# Side-chain changes in a minibinder against a glyoxalase-like protein

A tryptophan, with its broad indole ring, marked one part of the site on this glyoxalase-like domain-containing protein from Actinomycetota. The site also took in neighbouring strands, a short helix and a loop rich in glycine and aspartate. The binder was a 66-residue miniprotein. Every structure and outcome described here was computed, and none was measured.

Target sequence: MSEATPFWLTAFADFPASEFDAGVDFWVDATGHRLSARRGQFEEFASLLPHTGDEYLRVQRLGDGPTRVHLDLHVTDPWTAAETAESLGAELIADFGHGYLVMRSPAGQVFCLVTQTLGAVPTPVDWPEGHFSRVTEVCLDVPAVHYPAEVRFWKSLLGGDWAARGGDDPLVRRAAGDWALGLLLQPAVIATEVSGHLHMSTDDRPAEVERLTALGAQSRAVRSGWTVMEAPGGLSLCVLDLGDGRTP

Starting binder: SEIEPFKIIDEDGEILAAVNLEILSEDDDYVDVHYENFSGDTADLPLEIDDDGILTAEVGLRFKRA

Structure prediction before any mutation:
Amino acid sequence: MSEATPFWLTAFADFPASEFDAGVDFWVDATGHRLSARRGQFEEFASLLPHTGDEYLRVQRLGDGPTRVHLDLHVTDPWTAAETAESLGAELIADFGHGYLVMRSPAGQVFCLVTQTLGAVPTPVDWPEGHFSRVTEVCLDVPAVHYPAEVRFWKSLLGGDWAARGGDDPLVRRAAGDWALGLLLQPAVIATEVSGHLHMSTDDRPAEVERLTALGAQSRAVRSGWTVMEAPGGLSLCVLDLGDGRTP
Amino acid sequence: SEIEPFKIIDEDGEILAAVNLEILSEDDDYVDVHYENFSGDTADLPLEIDDDGILTAEVGLRFKRA
């Protein structure tokens, strides 16, 4: 495997200080993961630790700015990966000397190049209500004007299987493959900045929506195959039915 | 109104994505479509038809019918 080719994807929920505790409490309960000890110079980072497999969701307290998502791409050599990402249109925006690099995609999505070795995909949580769920996908809402360049960027940088499932519901989606998370890119016609949100896959969407509502999330839109929710801390999520032949 | 498959394409005509759009109306110069994404965001987009049959939204997205 190339020293620049990502071998794992981590998603961060980044919260402003005023929302951090509420956001973390929700996502710990929603995922059923345990919160790690805090890390960083200002104790701003923590992991959500699954009961099986490796972590792939983390939280950060922001110094400023609104609730957002950023991504960690796990690579053997961040500097080589940064050169590859820059050749594809990304920009290196920070190196704080901690062994990781902060990058920006062509549409402005922040991602970091990190070296932690992970690879064991967690199993879904079986809830007492009799259903299961897991966060399975990151969705980037990309301003329409930037969408073509952003799609080319992520396809080239990540490789993998970008085929739409089944052809009946085609989207620009990277299958998770050996990772815990897939990646979906969709146009956002009104937005001027990229934003991200998380997808929760479940075998019983009504039950999962009820569970998440009891944890403080609010349903905003119900569709035939997904439900849009807003979570404490300000991060949006969608609850998705499992597709035929796909498991989280 | 009918939901039909479209492709989103780049400036070179390479397929970037597939998407289902609801056709609201159509004439020789325009196809008006309704777009919705997983976030629940919606927009009605007039797509201008060029001489090669390529459909372009004002926001810069380019489509062709599947």
């Amino acid at each position: 495997m190339s020293e620049a080719t990502p071998f794992w994807l981590t998603a961060f929920a980044d919260f402003p200080a005023s929302e951090f505790d509420a956001g973390v409490d929700f996502w710990v309960d929603a995922t059923g993961h345990r919160l790690s000890a805090r890390r960083g110079q200002f104790e701003e980072f923590a992991s959500l630790l699954p009961h099986t497999g490796d972590e792939y969701l983390r939280v950060q307290r922001l110094g400023d700015g609104p609730t957002r998502v950023h991504l960690d791409l796990h690579v053997t050599d961040p500097w080589t990966a940064a050169e590859t990402a820059e050749s594809l249109g990304a920009e290196l925006i920070a190196d704080f000397g901690h062994g990781y690099l902060v990058m920006r995609s062509p549409a402005g999505q922040v991602f970091c190049l990190v070296t932690q070795t992970l690879g064991a995909v967690p199993t879904p949580v079986d809830w007492p209500e009799g259903h299961f769920s897991r966060v399975t996908e990151v969705c980037l809402d990309v301003p329409a004007v930037h969408y073509p360049a952003e799609v080319r960027f992520w396809k080239s940088l990540l490789g993998g299987d970008w085929a739409a499932r089944g052809g009946d519901d085609p989207l620009v989606r990277r299958a998770a493959g050996d990772w815990a998370l897939g990646l979906l890119l969709q146009p956002a016609v009104i937005a001027t900045e990229v934003s991200g949100h998380l997808h929760m896959s479940t075998d019983d969407r009504p039950a999962e929506v009820e569970r998440l509502t009891a944890l403080g999330a609010q349903s905003r839109a119900v569709r035939s195959g997904w439900t849009v929710m807003e979570a404490p801390g300000g991060l949006s999520l969608c609850v998705l039915d499992l597709g035929d032949g796909r498991t989280p | 109104s009918e939901i039909e498959p479209f492709k989103i394409i780049d400036e070179d005509g390479e397929i970037l994505a597939a998407v289902n759009l609801e056709i609201l109306s159509e004439d020789d110069d325009y196809v008006d479509v309704h777009y919705e994404n997983f976030s629940g965001d919606t927009a009605d987009l007039p797509l201008e038809i060029d001489d090669d049959g390529i459909l372009t939204a004002e926001v810069g997205l380019r489509f062709k019918r599947a």

Each round was compared with the parent sequence, the best design up to that point. Residues numbered up to 66 belong to the binder, and those above 100 to the target.

## Round 1: Leu16Gln and Ala43Val

Leu16, on the binder's second strand, lay against Pro148 and Val151 of the target helix, and its backbone hydrogen-bonded to Lys155. Ala43, on the fourth strand, touched target Val189. Once both changes were made, the predicted interaction was severely undermined, and no reliable binding position emerged. A polar amide may have suited the nonpolar helix patch poorly, though the valine could also have contributed.

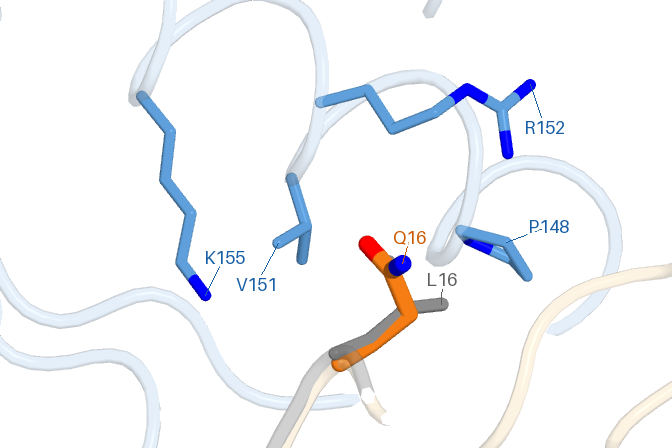
Leu16Gln beside target Pro148, Val151 and Lys155, with the old side chain gray, the new one orange and target residues blue. The close-ups each come from a single predicted structure, whose polar contacts are dashed; the text goes by what most predictions agree on, which may be fewer bonds.

## Round 2: Phe38Tyr and Gly40Ile

The binder's loop residue Phe38 nestled among target Leu171, Leu184, Gln186, His199 and Trp226, with backbone hydrogen bonds to Gln186 and Trp226. Gly40 only grazed Val228. With these changes, predicted binding weakened sharply, and the binder could not be placed with confidence. Glycine permits backbone angles that isoleucine resists, so strain next to the loop was one possible cause.

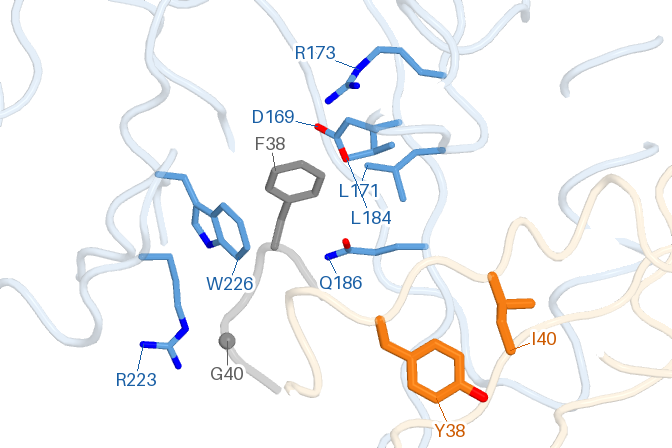
Phe38Tyr and Gly40Ile, overlaid on the parent pose, near target Leu171, Gln186 and Trp226.

## Round 3: Asp10Asn and Ser39Ala

Both positions lay in binder loops. Asp10 formed a salt bridge with target Arg152, and Ser39 hydrogen-bonded to Asp141 and Gln186. Against the parent sequence, the variant was computed to be far worse and had no dependable pose. Removing a charge and a hydroxyl together probably weakened two separate polar attachments.

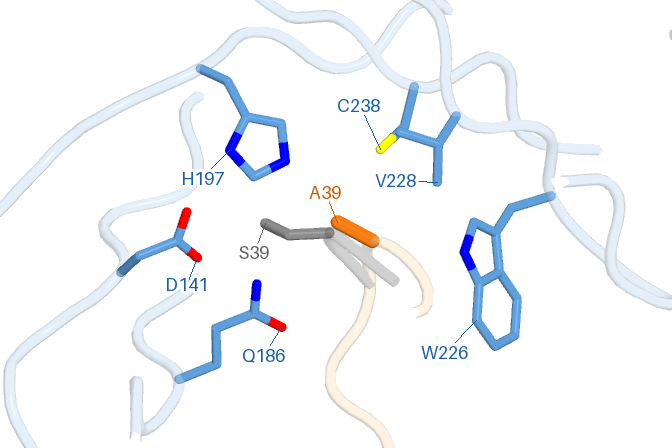
Ser39Ala, overlaid on the parent pose, near target Asp141 and Gln186.

## Round 4: Val19Ser and Ala43Asp

Val19, on the second strand, brushed target Pro170, while Ala43 rested on Val189. The prediction for this pair was impaired binding. Ser19 stayed at the margin, Asp43 lay against Ile190 instead, and binder Ala17 and Ala18 lost their packing on Val172 and Pro170. A carboxylate was probably a poor neighbour for this nonpolar loop, and serine also favors strands less than valine does.

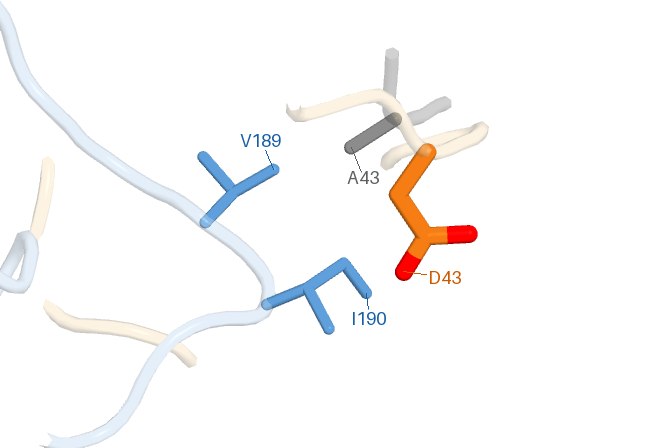
Ala43Asp beside target Val189 and Ile190.

## Round 5: Leu16Ala and Ala18Leu

Leu16 covered target Pro148 and Val151, and Ala18, further along the strand, met Pro170. Once these side chains were swapped, the modelled interaction was greatly undermined. Ala16 reached only Pro148, Leu18 made just glancing contact, and binder Leu61 came away from Tyr147 and Pro187. Bulk had apparently been moved from where it fitted to where it added little.

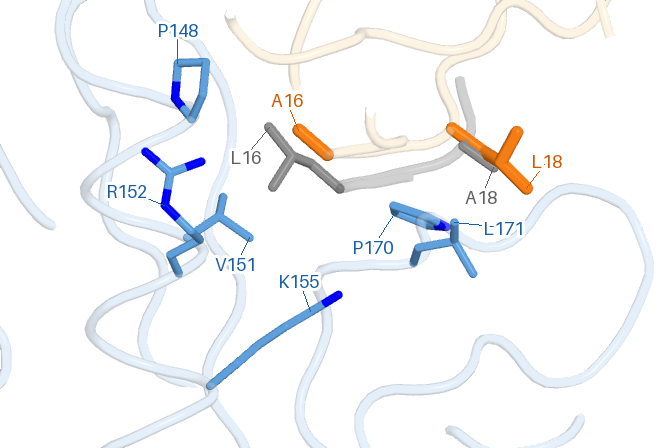
Leu16Ala and Ala18Leu near target Pro148, Val151, Pro170 and Leu171.

## Round 6: Val19Thr and Thr42Ile

Both residues were peripheral, with Val19 skimming target Pro170 and Thr42, on the fourth strand, skimming Ile190. With the two changes, predicted binding fell steeply. The new side chains remained peripheral, and binder Ala17 even gained packing on Leu171. The contacts did not explain the loss.

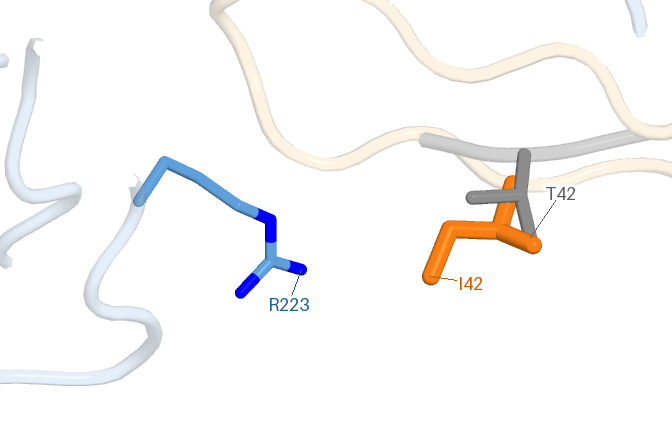
Thr42Ile near target Arg223.

## Round 7: Leu16Trp and Phe38Ala

Leu16 sat on the target helix, and Phe38 occupied the pocket beside Trp226. This variant fared far worse than the parent sequence in the prediction, which found no convincing arrangement for the complex. Alanine could hardly replace a ring's packing, and tryptophan may have been too large for the helix patch.

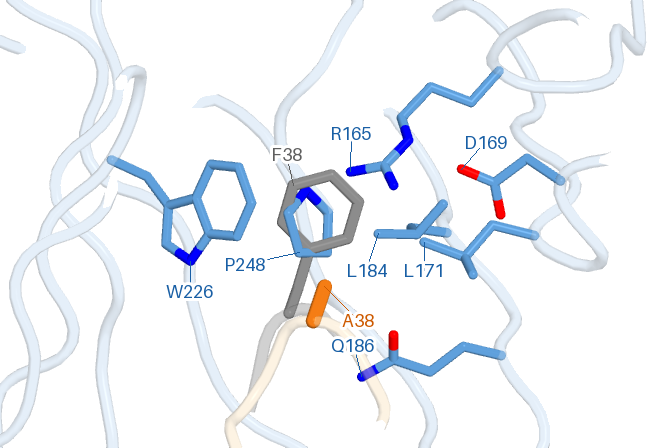
Phe38Ala among target Leu171, Leu184, Gln186 and Trp226.

## Round 8: Phe38Glu and Thr42Glu

These changes introduced acids in place of the pocket-filling Phe38 and of Thr42, at the edge of target Ile190. The model predicted impaired binding. Glu38 kept the backbone hydrogen bonds and the Trp226 contact, and formed a salt bridge with Arg173. However, it lost the packing on both leucines and approached the like charge of Glu137, while Glu42 hardly engaged. The salt bridge apparently did not repay these costs.

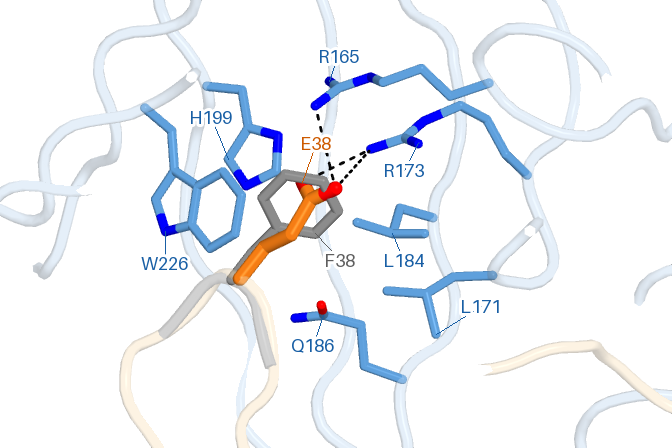
Phe38Glu among target Leu171, Arg173, Gln186 and Trp226.

## Round 9: Leu16Ile and Ser39Arg

Leu16 contacted target Pro148, Val151 and Lys155, and Ser39 bonded to Asp141 and Gln186. Once both were replaced, the predicted interaction was badly undermined. Ile16 touched Tyr147 and Pro148 but no longer Val151 or Lys155. Arg39 paired with Asp141 but gave up Gln186. Side-chain shape may have mattered here, beyond hydrophobicity or complementary charge.

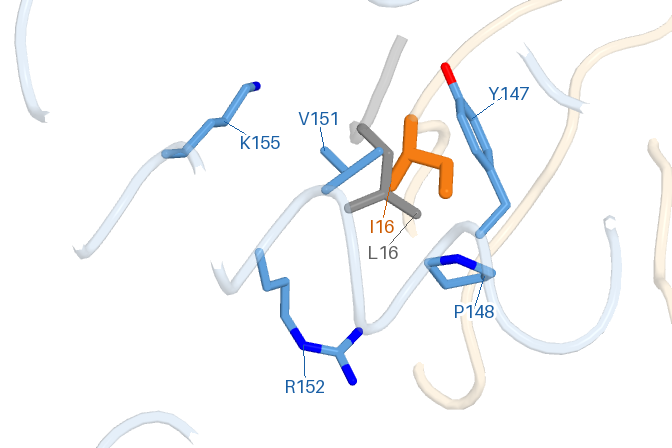
Leu16Ile beside target Tyr147, Pro148, Val151 and Lys155.

## Round 10: Ala17Gly and Phe38Tyr

Ala17, on the second strand, leaned on target Val172, and Phe38 lay between Leu171 and Trp226. With these changes, predicted binding held steady, and the parent sequence was retained. Tyr38 kept most of the ring contacts and added a hydrogen bond to Arg173, while Gly17 almost lost touch with Val172. A gain may have offset a loss. Tyrosine's acceptance here also cast suspicion on Gly40Ile in round 2.

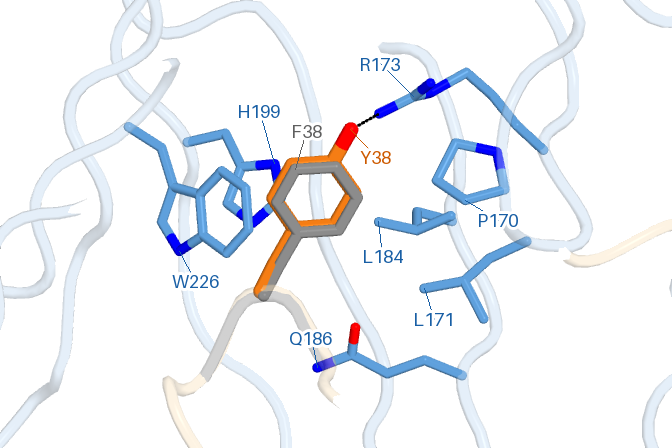
Phe38Tyr among target Leu171, Arg173, His199 and Trp226.

## Round 11: Ser39Ala and Ala43Leu

Ser39 supplied hydrogen bonds to target Asp141 and Gln186, and Ala43 met Val189. Relative to the parent sequence, the computed result was far worse, with no trustworthy pose. This echoed round 3 and suggested that the serine hydroxyl mattered, although leucine might also have crowded Val189.

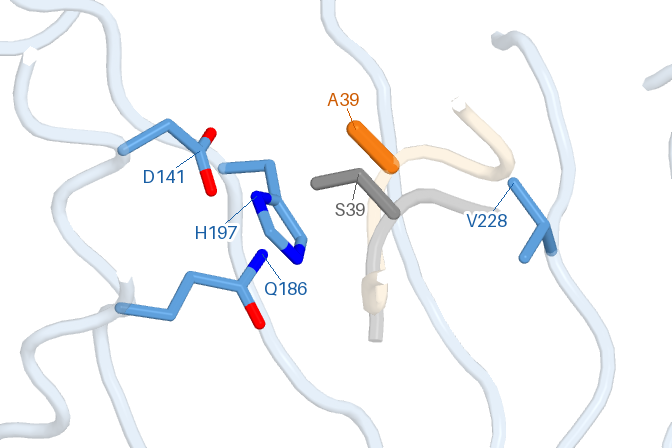
Ser39Ala near target Asp141, Gln186 and His197.

## Round 12: Leu16Thr and Ala17Asp

These strand neighbours faced nonpolar target residues, Leu16 at Pro148 and Val151 and Ala17 at Val172. The forecast was severely impaired binding, and the binder's position was left uncertain. Threonine offered less nonpolar surface, and aspartate would probably have had to shed water without gaining a charged partner.

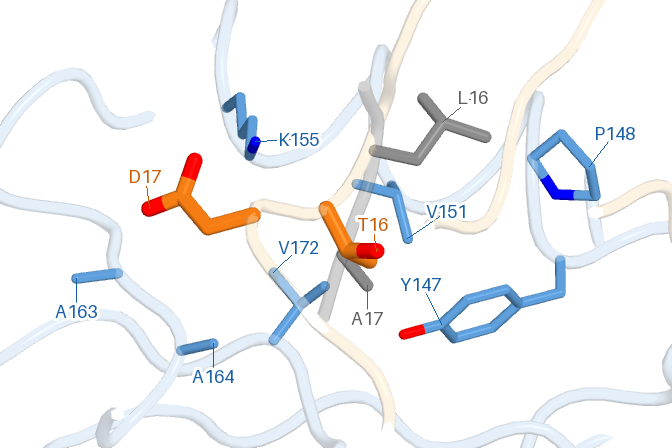
Leu16Thr and Ala17Asp near target Pro148, Val151 and Val172.

## Round 13: Glu14Ser and Phe38Tyr

Glu14, in a binder loop, had no consistent target contact, whereas Phe38 filled the pocket by Trp226. Once both changes were made, the predicted interaction was strengthened, and this variant became the parent sequence.

Tyr38 kept all of phenylalanine's contacts, this time without a bond to Arg173, and Ser14 stayed clear of the target. Binder Asp10 gained packing on Arg152 and Val19 on Leu171, while Glu11 lost its salt bridge to Arg152. The two changes may have let the second strand settle differently, but neither could be credited alone.

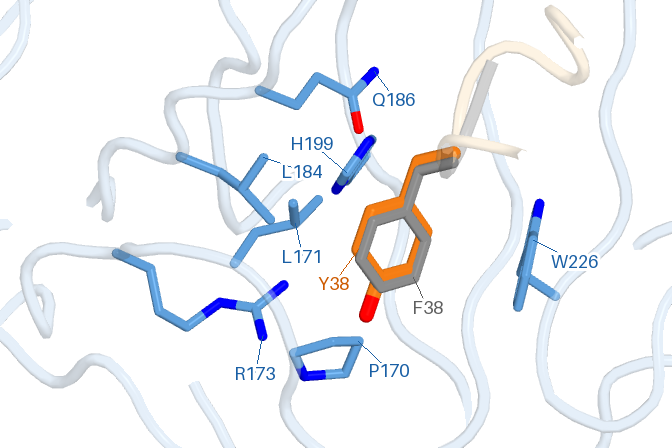
Phe38Tyr among target Leu171, Leu184, Gln186 and Trp226.

## Round 14: Lys7Gly and Asp41Glu

Lys7, on the first strand, hydrogen-bonded to the backbone of target Ala164. Asp41, on the fourth, sat near the like-charged Asp141. With this pair, modelled binding was about the same, so neither change was carried forward. Gly7 lost the contact, but the longer Glu41 packed on Ala188 and Val189 and hydrogen-bonded to the backbone of Val189 and Ile190. The effects may have cancelled.

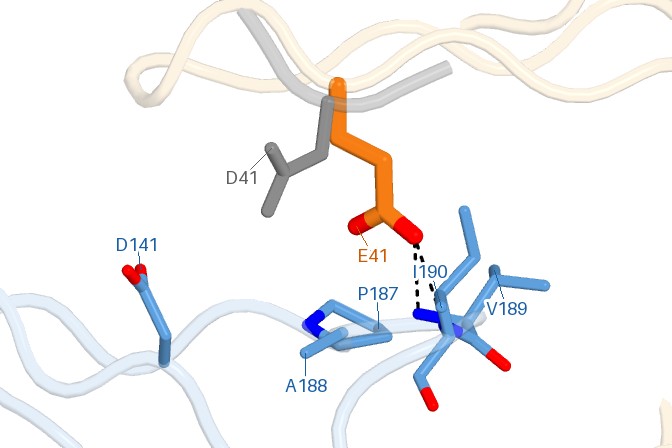
Asp41Glu near target Asp141, Ala188, Val189 and Ile190.

## Round 15: Asp10Gln and Ala18Gln

Asp10 was salt-bridged to target Arg152. In the current parent sequence, Ala18 lay against Ala164 and Arg165 and shared a backbone hydrogen bond with Leu171. The variant was predicted to bind far worse. Gln10 kept a hydrogen bond to Arg152 without the charge pairing, and Gln18 lost both the packing and the backbone bond. As with leucine in round 5, a larger residue at position 18 may have prevented close approach.

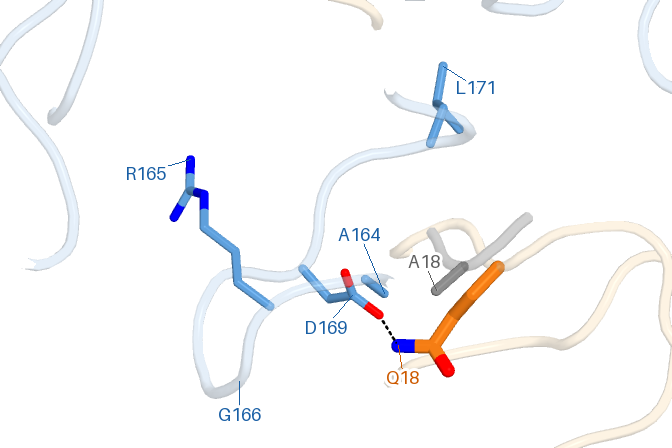
Ala18Gln near target Ala164, Arg165 and Leu171.

## Round 16: Ala17Val and Val19Leu

Both changes enlarged the second strand, where Ala17 touched target Tyr147 and Val172, and Val19 touched Leu171. The model indicated greatly impaired binding. The binder shifted, with Val17 now meeting Ala144, Tyr147, Pro170 and Pro187, and Leu19 making only light contact. Binder Asp10 lost Arg152 and Ile8 lost Tyr147. The extra bulk seemed to have displaced the binder.

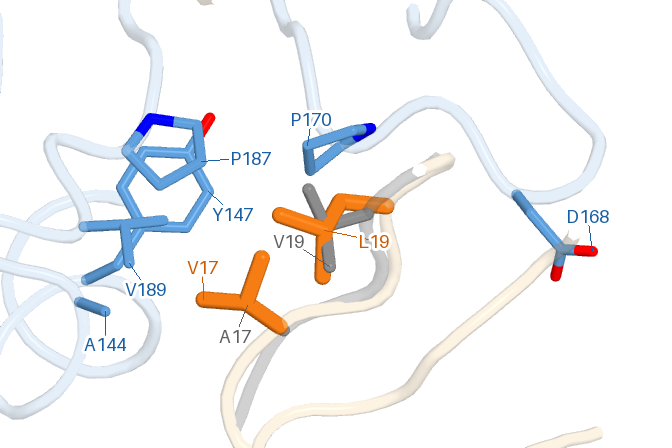
Ala17Val and Val19Leu near target Ala144, Tyr147, Pro170 and Pro187, with the parent binder overlaid on the variant's pose.

## Round 17: Glu36Thr and Ala43Val

Glu36, on the third strand, packed against target Arg223 and formed a salt bridge with it, while Ala43 touched Val189. Once these were changed, the computed interaction was heavily undermined. Thr36 kept only the packing, Val43 added contact with Ile190, and binder Tyr38 lost its backbone bond to Trp226. Losing the charge pair with nothing in its place may have loosened the adjoining loop.

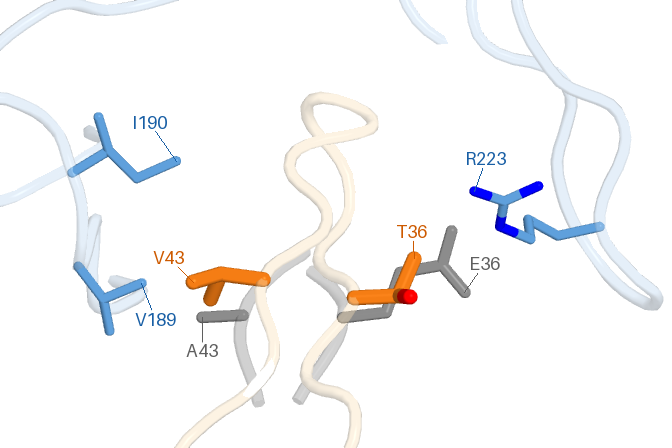
Glu36Thr and Ala43Val near target Val189, Ile190 and Arg223.

## Round 18: Glu36Arg and Asn37Gln

Glu36 paired with target Arg223. Its strand neighbour Asn37 packed on Gln186 and hydrogen-bonded to the backbone of Pro187. With both changes, predicted binding improved, and the variant became the parent sequence.

The binder moved to a new pose. Arg36 formed a salt bridge with Asp169, despite remaining near the positive Arg223. Gln37 packed on Ala188 and Ile190 and hydrogen-bonded to the backbone of Val189 and Ile190. Binder Ile15 and Leu16 gained backbone bonds to Lys155 and Tyr147, respectively, while Ile8, Ala17 and Val19 gave up some packing. The new partners probably outweighed the repulsion, though the two changes could not be assessed separately.

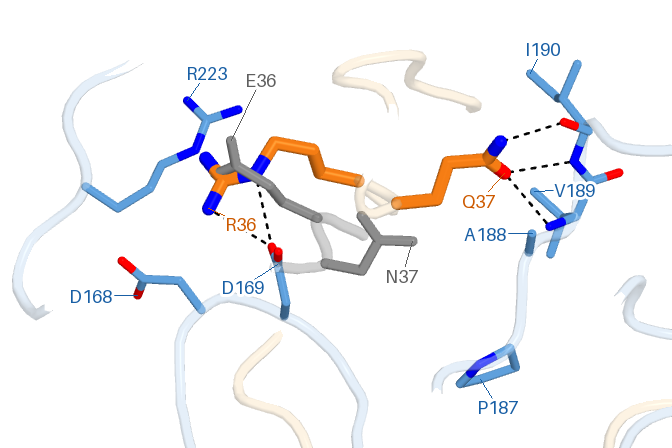
Glu36Arg and Asn37Gln near target Asp169, Ala188, Val189, Ile190 and Arg223.

## The resulting design

The best design came from round 18 and carried Glu14Ser, Glu36Arg, Asn37Gln and Phe38Tyr. It was predicted to bind far better than the starting binder, with a confidently modelled interface.

Final binder: SEIEPFKIIDEDGSILAAVNLEILSEDDDYVDVHYRQYSGDTADLPLEIDDDGILTAEVGLRFKRA

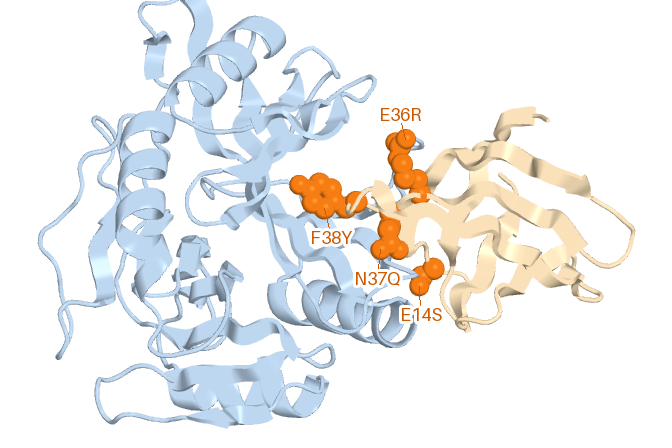
The final complex, with the target pale blue, the binder pale orange and side chains that differ from the start shown as orange spheres.

## What the predictions favor

Because changes always came in pairs, these preferences are inferences. Along the target helix, the predictions favored an acid at binder position 10 for Arg152 and leucine at 16 for Tyr147, Pro148 and Val151, with Val59 and Leu61 covering Ala144. Positions 17 to 20 ran along the target's glycine- and aspartate-rich loop, where alanines at 17 and 18 and valine at 19 appeared to allow close packing and backbone hydrogen bonds.

On the third strand, Tyr35 packed on target Pro170 and Val189, and the favored pair was arginine at 36, reaching Asp169, with glutamine at 37, reaching the backbone of Val189 and Ile190. Position 38 favored an aromatic ring. In the final pose, its tyrosine had left Trp226 to lie against Asp141, His197, Val228 and Cys238 and to hydrogen-bond with Ser236.

The predictions argued against replacing Leu16, enlarging positions 17 to 19, neutralizing Asp10 or removing the ring at 38. Variants that altered Ser39, Gly40, Thr42 or Ala43 also fared worse, although all were tested before the final shift in pose.